Researcher: The target is the DUF371 domain-containing protein from Saccharolobus solfataricus: MIAIDKVKIKGHHNVRAFHKTTLEITKDDYLTSRGDCIIGILANKGARDLSEDLKKIARNDKSFIYGVIRVKEFLDVVHGRGSSKFTFENQNKIIFRKSTFIEGSTVMINSDKAARDINREIIDLLKTEIEGEIIILASDQPLEDKEILRIVVNLNPRSST

The starting nanobody, numbered sequentially like the target, is: QVQLQESGGGLVQAGGSLRLSCVASGRIPDSYEMVWFRQAPGKERKFVAAIQDGVTHYAESVKGRFTISRDNAKNTVHLQMNSLKPEDTAVYYCHSGLRGTDVDYWGKGTQVTVSS

Folding the sequences together gives this model.
């Protein structure tokens, strides 16, 4: 069983993406030069805004969470786990963590990538006001990258929403 | 749990100045963002200025006119607003947060009204 949600983001000249343990996107309309975990601002969704089907699957200790970052022709895939402790109560931001620390913004734990680990071609583009997206997948079964990428391509064969 | 309280709002003529203050109930580390936002009637809340680790950032609409500063001895952040314009009319909110966490402290806001 797979649930999917798409989050639109915008880059910012202060995107640095050097944080070692977290990756964050935010609805905020600003970014300081010290926001090392932020890869996108002006997000159209925080954790609370994600689909109920996604939240249901992700609230399980055995679930798998994938984040696909897409900017222009570039993709990067982040792999991690769900948790029965996810609350999805934060309305403003979404965070992926390498650790198991959970707050209302946390939608992935045991992440294999933090902000510093994202493809630098993507990060260099996100240092402009370019539009991008993060597609979040929750699954009760592990998915191979080929399958994840096939799903993402089929999700957006025409104008995105 | 930290509480923030704004003061210094009021009515001022265009071209005038105001100084807003935001007092925190306890010490907030320099690594936390201290941020001023404003919200005009019927509009979204918008970023005005931030200070973090002594580094300042400003929205383009206020750059050169507004100055954010921090007085750690008094647990206070200030917003000096010069050359005020009618479009600066809004409720001004003080906020503190730390990126990568859910830390999210807000004040109740203080009204600034700039008459022409």
């Amino acid at each position: 069983m797979i649930a999917i949600d798409k989050v639109k983001i915008k880059g910012h000249h202060n995107v640095r993406a050097f944080h070692k343990t977290t990756l964050e996107i935010t609805k905020d309309d600003y970014l300081t030069s010290r926001g090392d975990c932020i890869i996108g601002i002006l997000a159209n969704k925080g954790a609370r805004d994600l689909s109920e089907d996604l939240k249901k699957i992700a609230r399980n200790d055995k679930s798998f969470i994938y984040g696909v970052i897409r900017v222009k022709e570039f993709l990067d895939v982040v792999h991690g786990r769900g948790s029965s402790k996810f609350t999805f109560e934060n309305q403003n931001k979404i965070i992926f963590r390498k650790s198991t620390f959970i707050e209302g913004s946390t939608v992935m734990i045991n992440s294999d990538k933090a902000a510093r680990d994202i493809n630098r071609e993507i990060i260099d583009l996100l240092k402009t006001e370019i539009e991008g997206e993060i597609i979040i997948l929750a699954s009760d079964q592990p998915l191979e990258d080929k399958e994840i990428l096939r799903i993402v391509v089929n999700l957006n064969p025409r104008s995105s929403t | 749990q930290v509480q923030l309280q704004e003061s210094g709002g009021g009515l001022v003529q265009a071209g005038g100045s105001l100084r807003l203050s935001c007092v925190a109930s306890g010490r907030i580390p320099d690594s936390y963002e201290m941020v001023w936002f404003r919200q005009a009637p019927g509009k979204e809340r918008k970023f005005v200025a931030a200070i973090q680790d002594g580094v300042t950032h400003y929205a383009e609409s206020v750059k050169g006119r507004f100055t954010i500063s921090r007085d750690n001895a008094k647990n206070t952040v200030h917003l000096q607003m010069n050359s005020l314009k009618p479009e600066d009319t809004a409720v001004y909110y003080c906020h503190s947060g730390l990126r990568g966490t859910d830390v999210d402290y807000w004040g109740k806001g203080t009204q600034v009204t700039v008459s022409s």

All structures and effects on binding here are computed, with nothing measured.

What does R99F in the binder's CDR3 do?

Modeller: It is predicted to diminish binding sharply. R99 forms salt bridges with the target's E24 and D28, hydrogen-bonds to its Y30 and rests against its I38. With phenylalanine, no reliable pose emerges, probably because a neutral ring cannot pair with those acids. The starting design remains the incumbent.

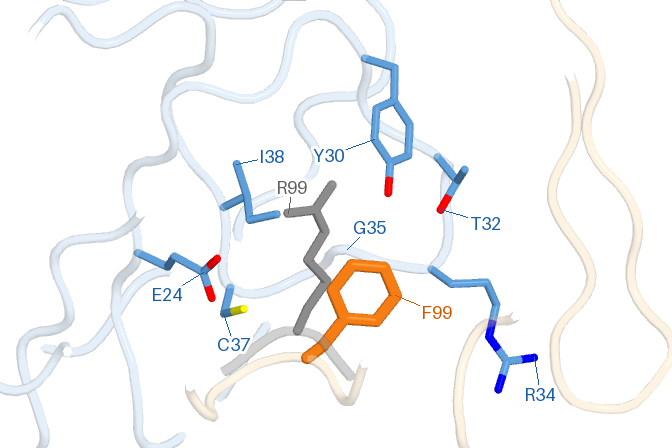
R99F beside target E24, Y30 and I38, with the old side chain gray, the new one orange and target residues blue. These views use one predicted model apiece and draw its polar contacts as dashes; only those that persist from model to model count as bonds in the text.

Researcher: What about V55I with H57M, in CDR2?

Modeller: The pair is predicted to boost binding and becomes the incumbent. Position 55 only grazes target S33 and R34, before and after. H57 lay against target T32 and S33, hydrogen-bonding to the latter's backbone; methionine instead lies against L31 and T32. Binder E33 loses its hydrogen bond to target T32 but settles against Y30. Added nonpolar contact may help, though neither edit can be credited alone.

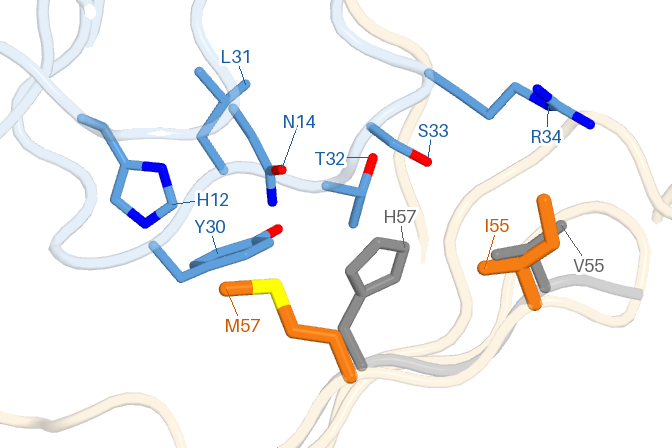
V55I and H57M near target L31, T32, S33 and R34.

Researcher: And T101V with D102N, in CDR3?

Modeller: A large drop in binding is predicted, with no dependable pose. T101's backbone hydrogen-bonds to target K93, while D102 bonds to target N90, S105 and the backbone from E103 to S105. Both edits roughly preserve shape, so the lost hydroxyl or charge may matter.

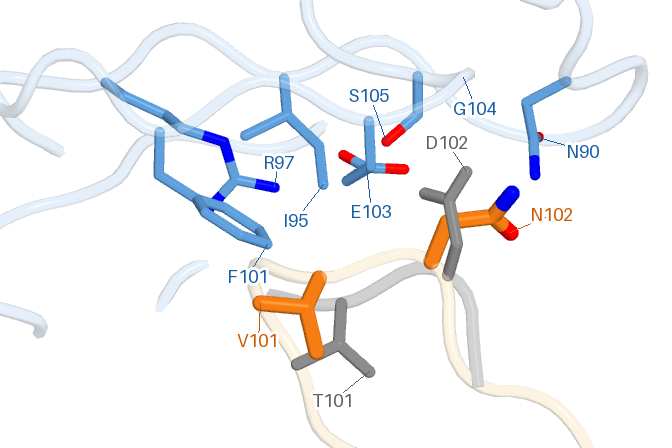
T101V and D102N near target N90, R97, E103 and S105.

Researcher: How does D53E in CDR2 fare with R99N?

Modeller: Together they are predicted to diminish binding greatly. E53 keeps the salt bridge to target R34, but N99 only brushes the site arginine held, losing both salt bridges. Binder F47 also loses its backbone hydrogen bond to target D29. The short, neutral asparagine is the likelier cause.

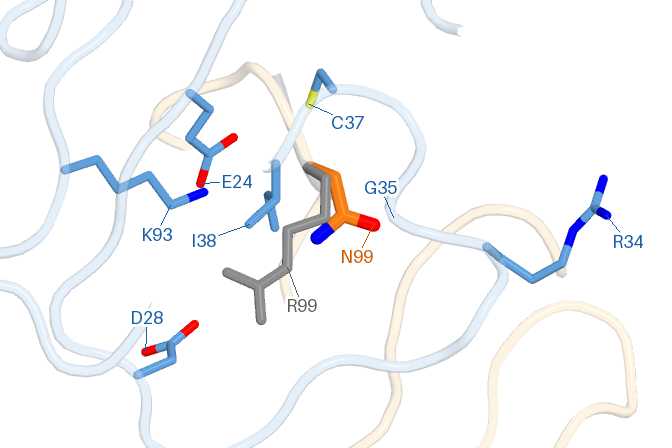
R99N near target E24, D28 and I38.

Researcher: What happens with L98M and T101E, both in CDR3?

Modeller: Predicted binding diminishes steeply, and the pose becomes uncertain. L98 had only glancing contact with target K93, to which T101's backbone bonds. Glutamate might be unwelcome near target E103, but that is conjecture.

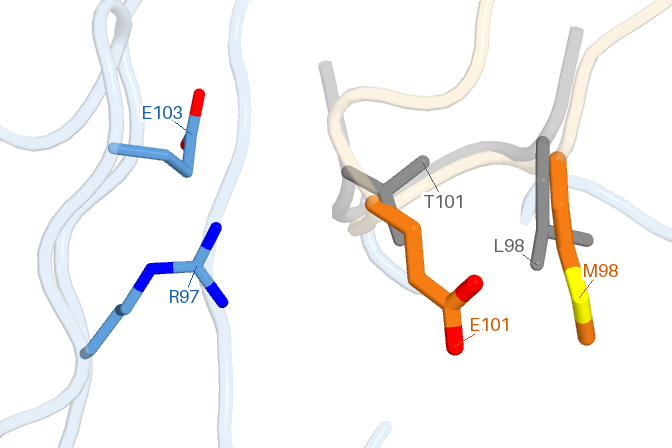
L98M and T101E near target R97 and E103.

Researcher: Suppose D53 and D102 both become serine?

Modeller: D53S with D102S is predicted to diminish binding by a wide margin. S53 cannot form the salt bridge and hardly reaches target R34. S102 still contacts target E103 but loses the bonds to N90, G104 and S105. Two polar anchors weaken at once, and either could contribute.

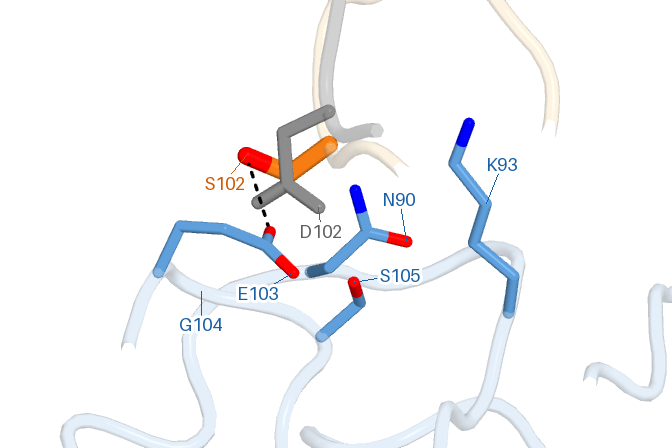
D102S beside target N90, E103, G104 and S105.

Researcher: And T101S by itself?

Modeller: It is predicted to diminish binding severely, leaving no trustworthy pose. T101 bonds to target K93 through its backbone, which serine shares, so the contacts don't explain this. Threonine's branched side chain may help shape the loop, although the earlier valine variant, carrying a second edit, also lost its pose.

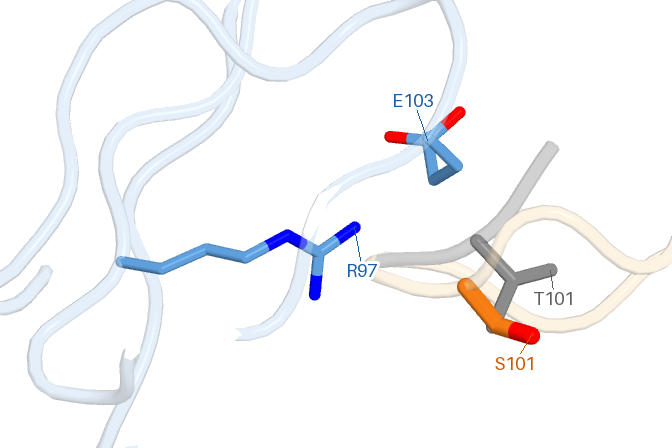
T101S near target R97 and E103.

Researcher: What do Q52K and M57K do in CDR2?

Modeller: They are predicted to diminish binding heavily, and no clear pose remains. Q52 hydrogen-bonded to target T32 and leaned on R34, while M57 covered target L31 and T32. Two new positive charges near that arginine could be repelled.

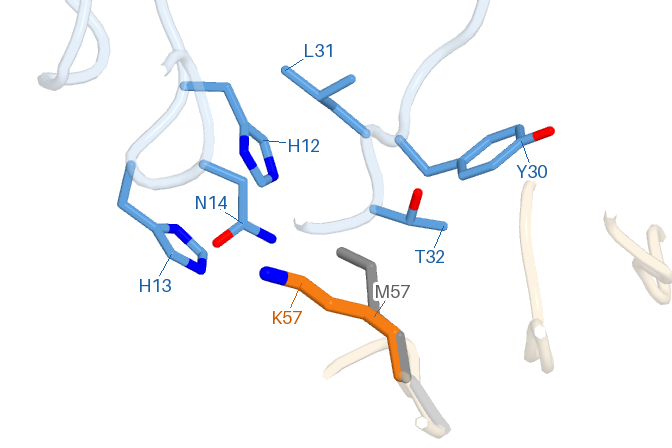
M57K near target H12, L31 and T32, with the variant laid onto the earlier design's pose.

Researcher: How about E33M in CDR1 with L98Q?

Modeller: Binding is predicted to diminish greatly, again without a settled pose. E33 touched and hydrogen-bonded to target Y30, and methionine is poorly suited to such a bond. L98 scarcely met the target but might support CDR3. Their effects cannot be separated.

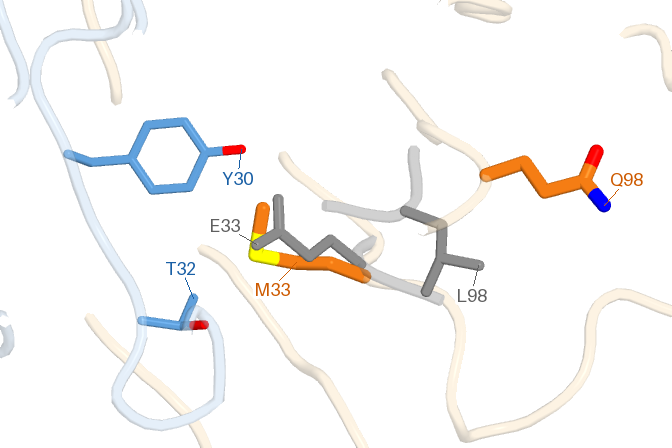
E33M and L98Q near target Y30 and T32, with the variant laid onto the earlier design's pose.

Researcher: What comes of I55L with R99Y?

Modeller: This round is predicted to diminish binding sharply, and the pose is unresolved. I55 only skimmed target S33 and R34. Tyrosine can hydrogen-bond but cannot replace arginine's salt bridges to target E24 and D28, the more evident loss.

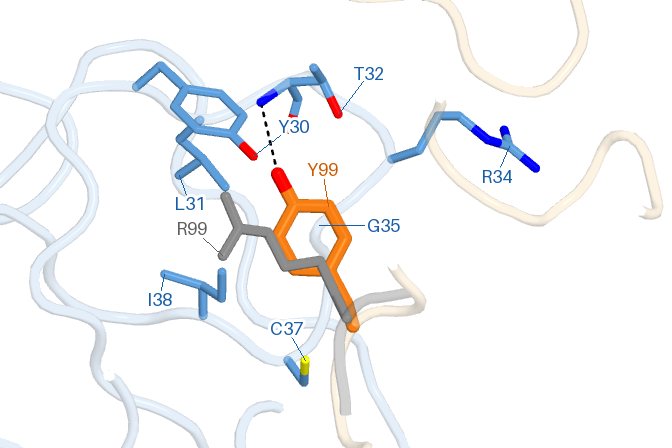
R99Y near target Y30, R34 and I38.

Researcher: And G100S with T101V, in CDR3?

Modeller: The prediction is greatly diminished binding, with no convincing pose. G100's backbone bonds to target E24 and R97, and T101's to K93. Glycine may permit a close approach or a turn that serine hinders, though the threonine is lost too.

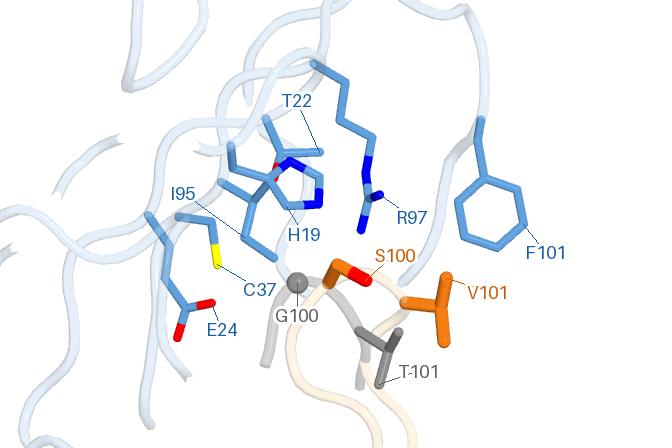
G100S and T101V near target T22, E24, I95 and R97.

Researcher: What does A50V do in CDR2?

Modeller: It is predicted to boost binding and is carried into the incumbent. Alanine hardly reached target T32, whereas valine sits against both T32 and Y30. Its two extra carbons plausibly fill space beside the tyrosine ring, outweighing the loss of binder F47's backbone bond to target D29.

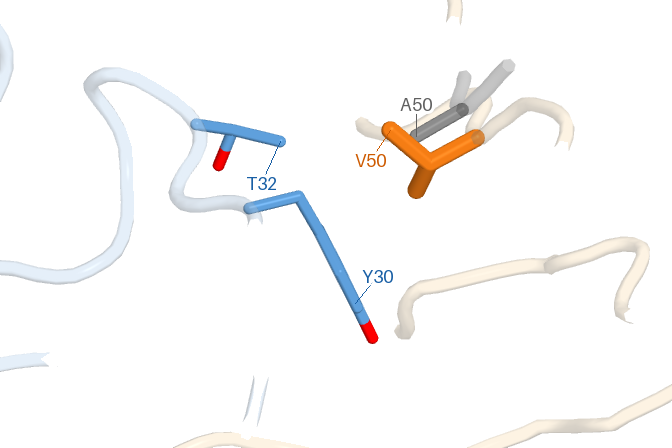
A50V beside target Y30 and T32.

Researcher: What about M57D with D104S in CDR3?

Modeller: These edits are predicted to boost binding, and both join the incumbent. The contacts don't show why. D57 gives up methionine's hold on target L31 and T32, position 104 has no stable target contact either way, and binder E33 lets go of target Y30. Those lost contacts appear dispensable here.

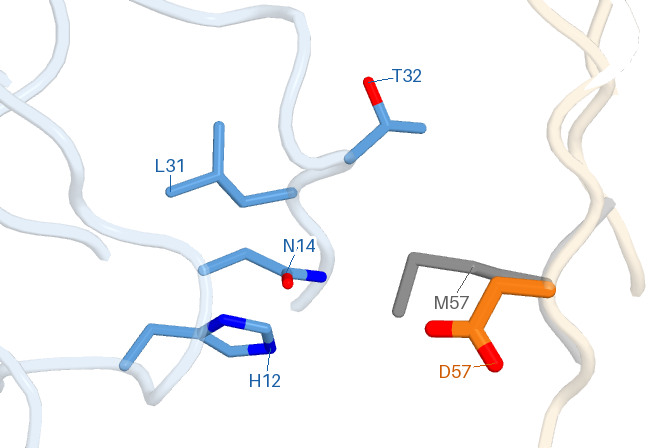
M57D near target H12, N14, L31 and T32.

Researcher: And D102S alone?

Modeller: It is predicted to diminish binding. Serine keeps hydrogen bonds to target E103 and S105 but loses those to N90 and the G104 backbone. Aspartate's two side-chain oxygens seem to sustain a wider network, worth having despite the like charge of target E103.

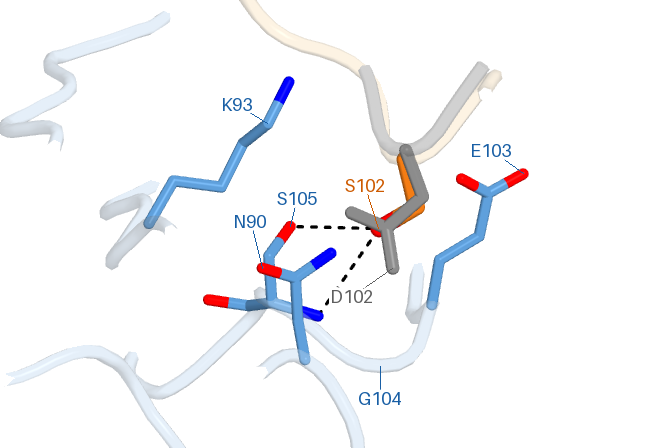
D102S near target N90, E103, G104 and S105.

Researcher: How does V50I with R99E turn out?

Modeller: Predicted binding is much diminished. I50 keeps valine's contacts with target Y30 and T32. E99 finds backbone hydrogen bonds to target D36 and C37 but forfeits the salt bridges to E24 and D28. Reversing the charge in this acidic patch is the probable cost.

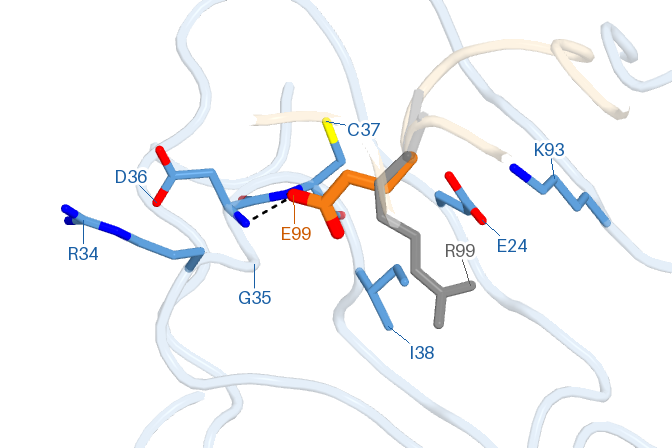
R99E near target E24, D36, C37 and I38.

Researcher: And R99Y with D102Q?

Modeller: That combination is predicted to diminish binding. Y99 nestles against target L31, R34, G35 and I38 and bonds to the T32 backbone, but makes no salt bridges. Q102 keeps backbone bonds with target E103 and G104 while losing N90 and S105. The ring's packing apparently cannot cover the combined losses.

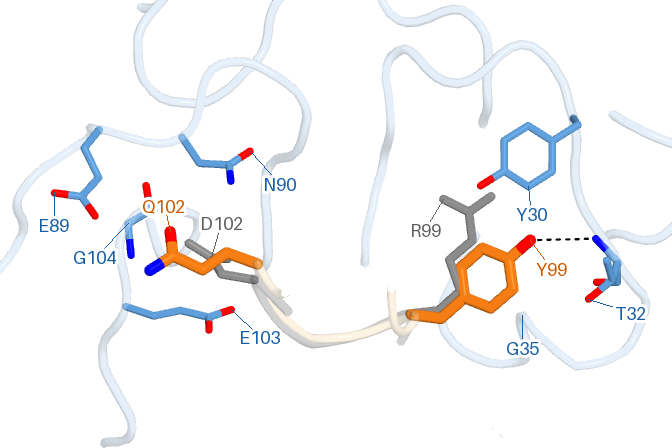
R99Y and D102Q near target T32, G35, N90, E103 and G104.

Researcher: What about V35D in CDR1 with D53S?

Modeller: They are predicted to diminish binding drastically, and no firm pose is found. Binder V35 lay against target Y30, where burying a charge is probably costly. D53S also removes the salt bridge to target R34.

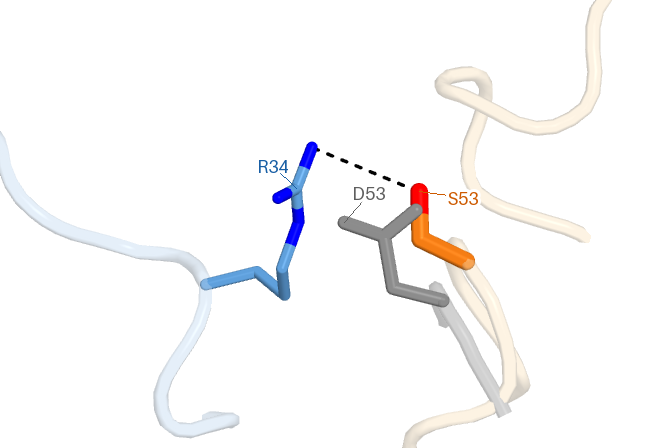
D53S beside target R34.

Researcher: What does V50A do together with R99Y?

Modeller: Binding is predicted to diminish strongly. Alanine withdraws from target Y30 and only grazes T32. Y99 packs as it did alongside D102Q and hydrogen-bonds to target T32, while binder Q52 loses its own bond there. Giving up both valine's packing and arginine's salt bridges likely accounts for the drop.

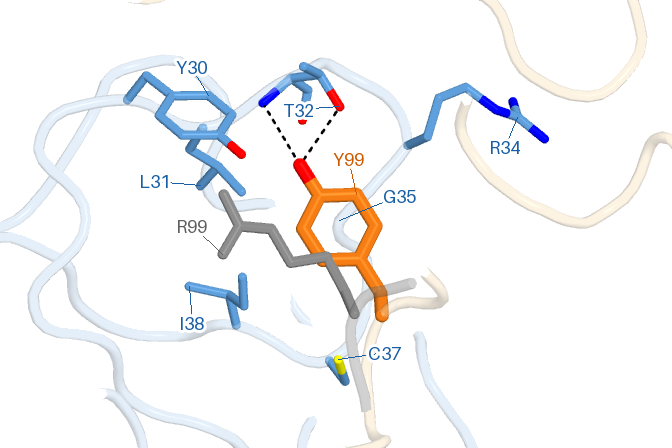
R99Y near target L31, T32, R34, G35 and I38.

Researcher: Which design comes out best?

Modeller: The incumbent, carrying A50V, V55I, H57D and D104S. Its interface is modelled with confidence, and it is predicted to bind far better than the start.

Its sequence is: QVQLQESGGGLVQAGGSLRLSCVASGRIPDSYEMVWFRQAPGKERKFVAVIQDGITDYAESVKGRFTISRDNAKNTVHLQMNSLKPEDTAVYYCHSGLRGTDVSYWGKGTQVTVSS

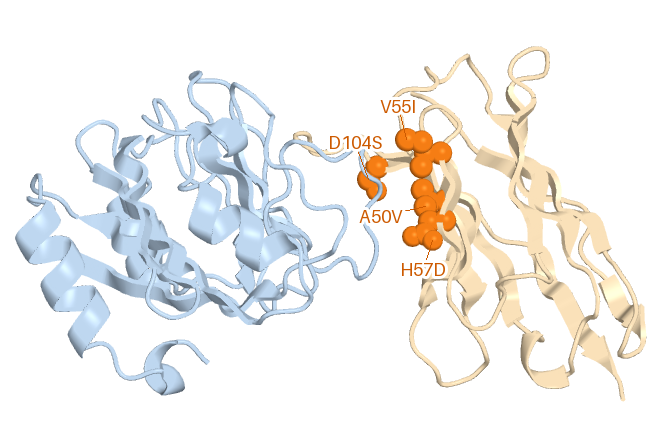
The final complex, with the target pale blue, the binder pale orange and side chains that differ from the start as orange spheres.

Researcher: So what does this target want from a binder?

Modeller: The predictions favor nonpolar side chains around target Y30, supplied by binder V35, F37, F47 and V50, with valine preferred over alanine at 50. Target R34 is met by an acid at binder 53, flanked by I55 and by Q52, which also hydrogen-bonds to target T32.

In CDR3, they favor arginine at 99 for target E24 and D28, G100 and T101 for backbone bonds to target E24, R97 and K93, and aspartate at 102 for target N90 and E103 through S105. Binder 57 and 104 need no direct contact.

Avoid replacing R99, T101 or D102, where even single edits diminish predicted binding. Paired edits also caution, less conclusively, against a charge at 35, lysines at 52 and 57, and serine at 53 or 100.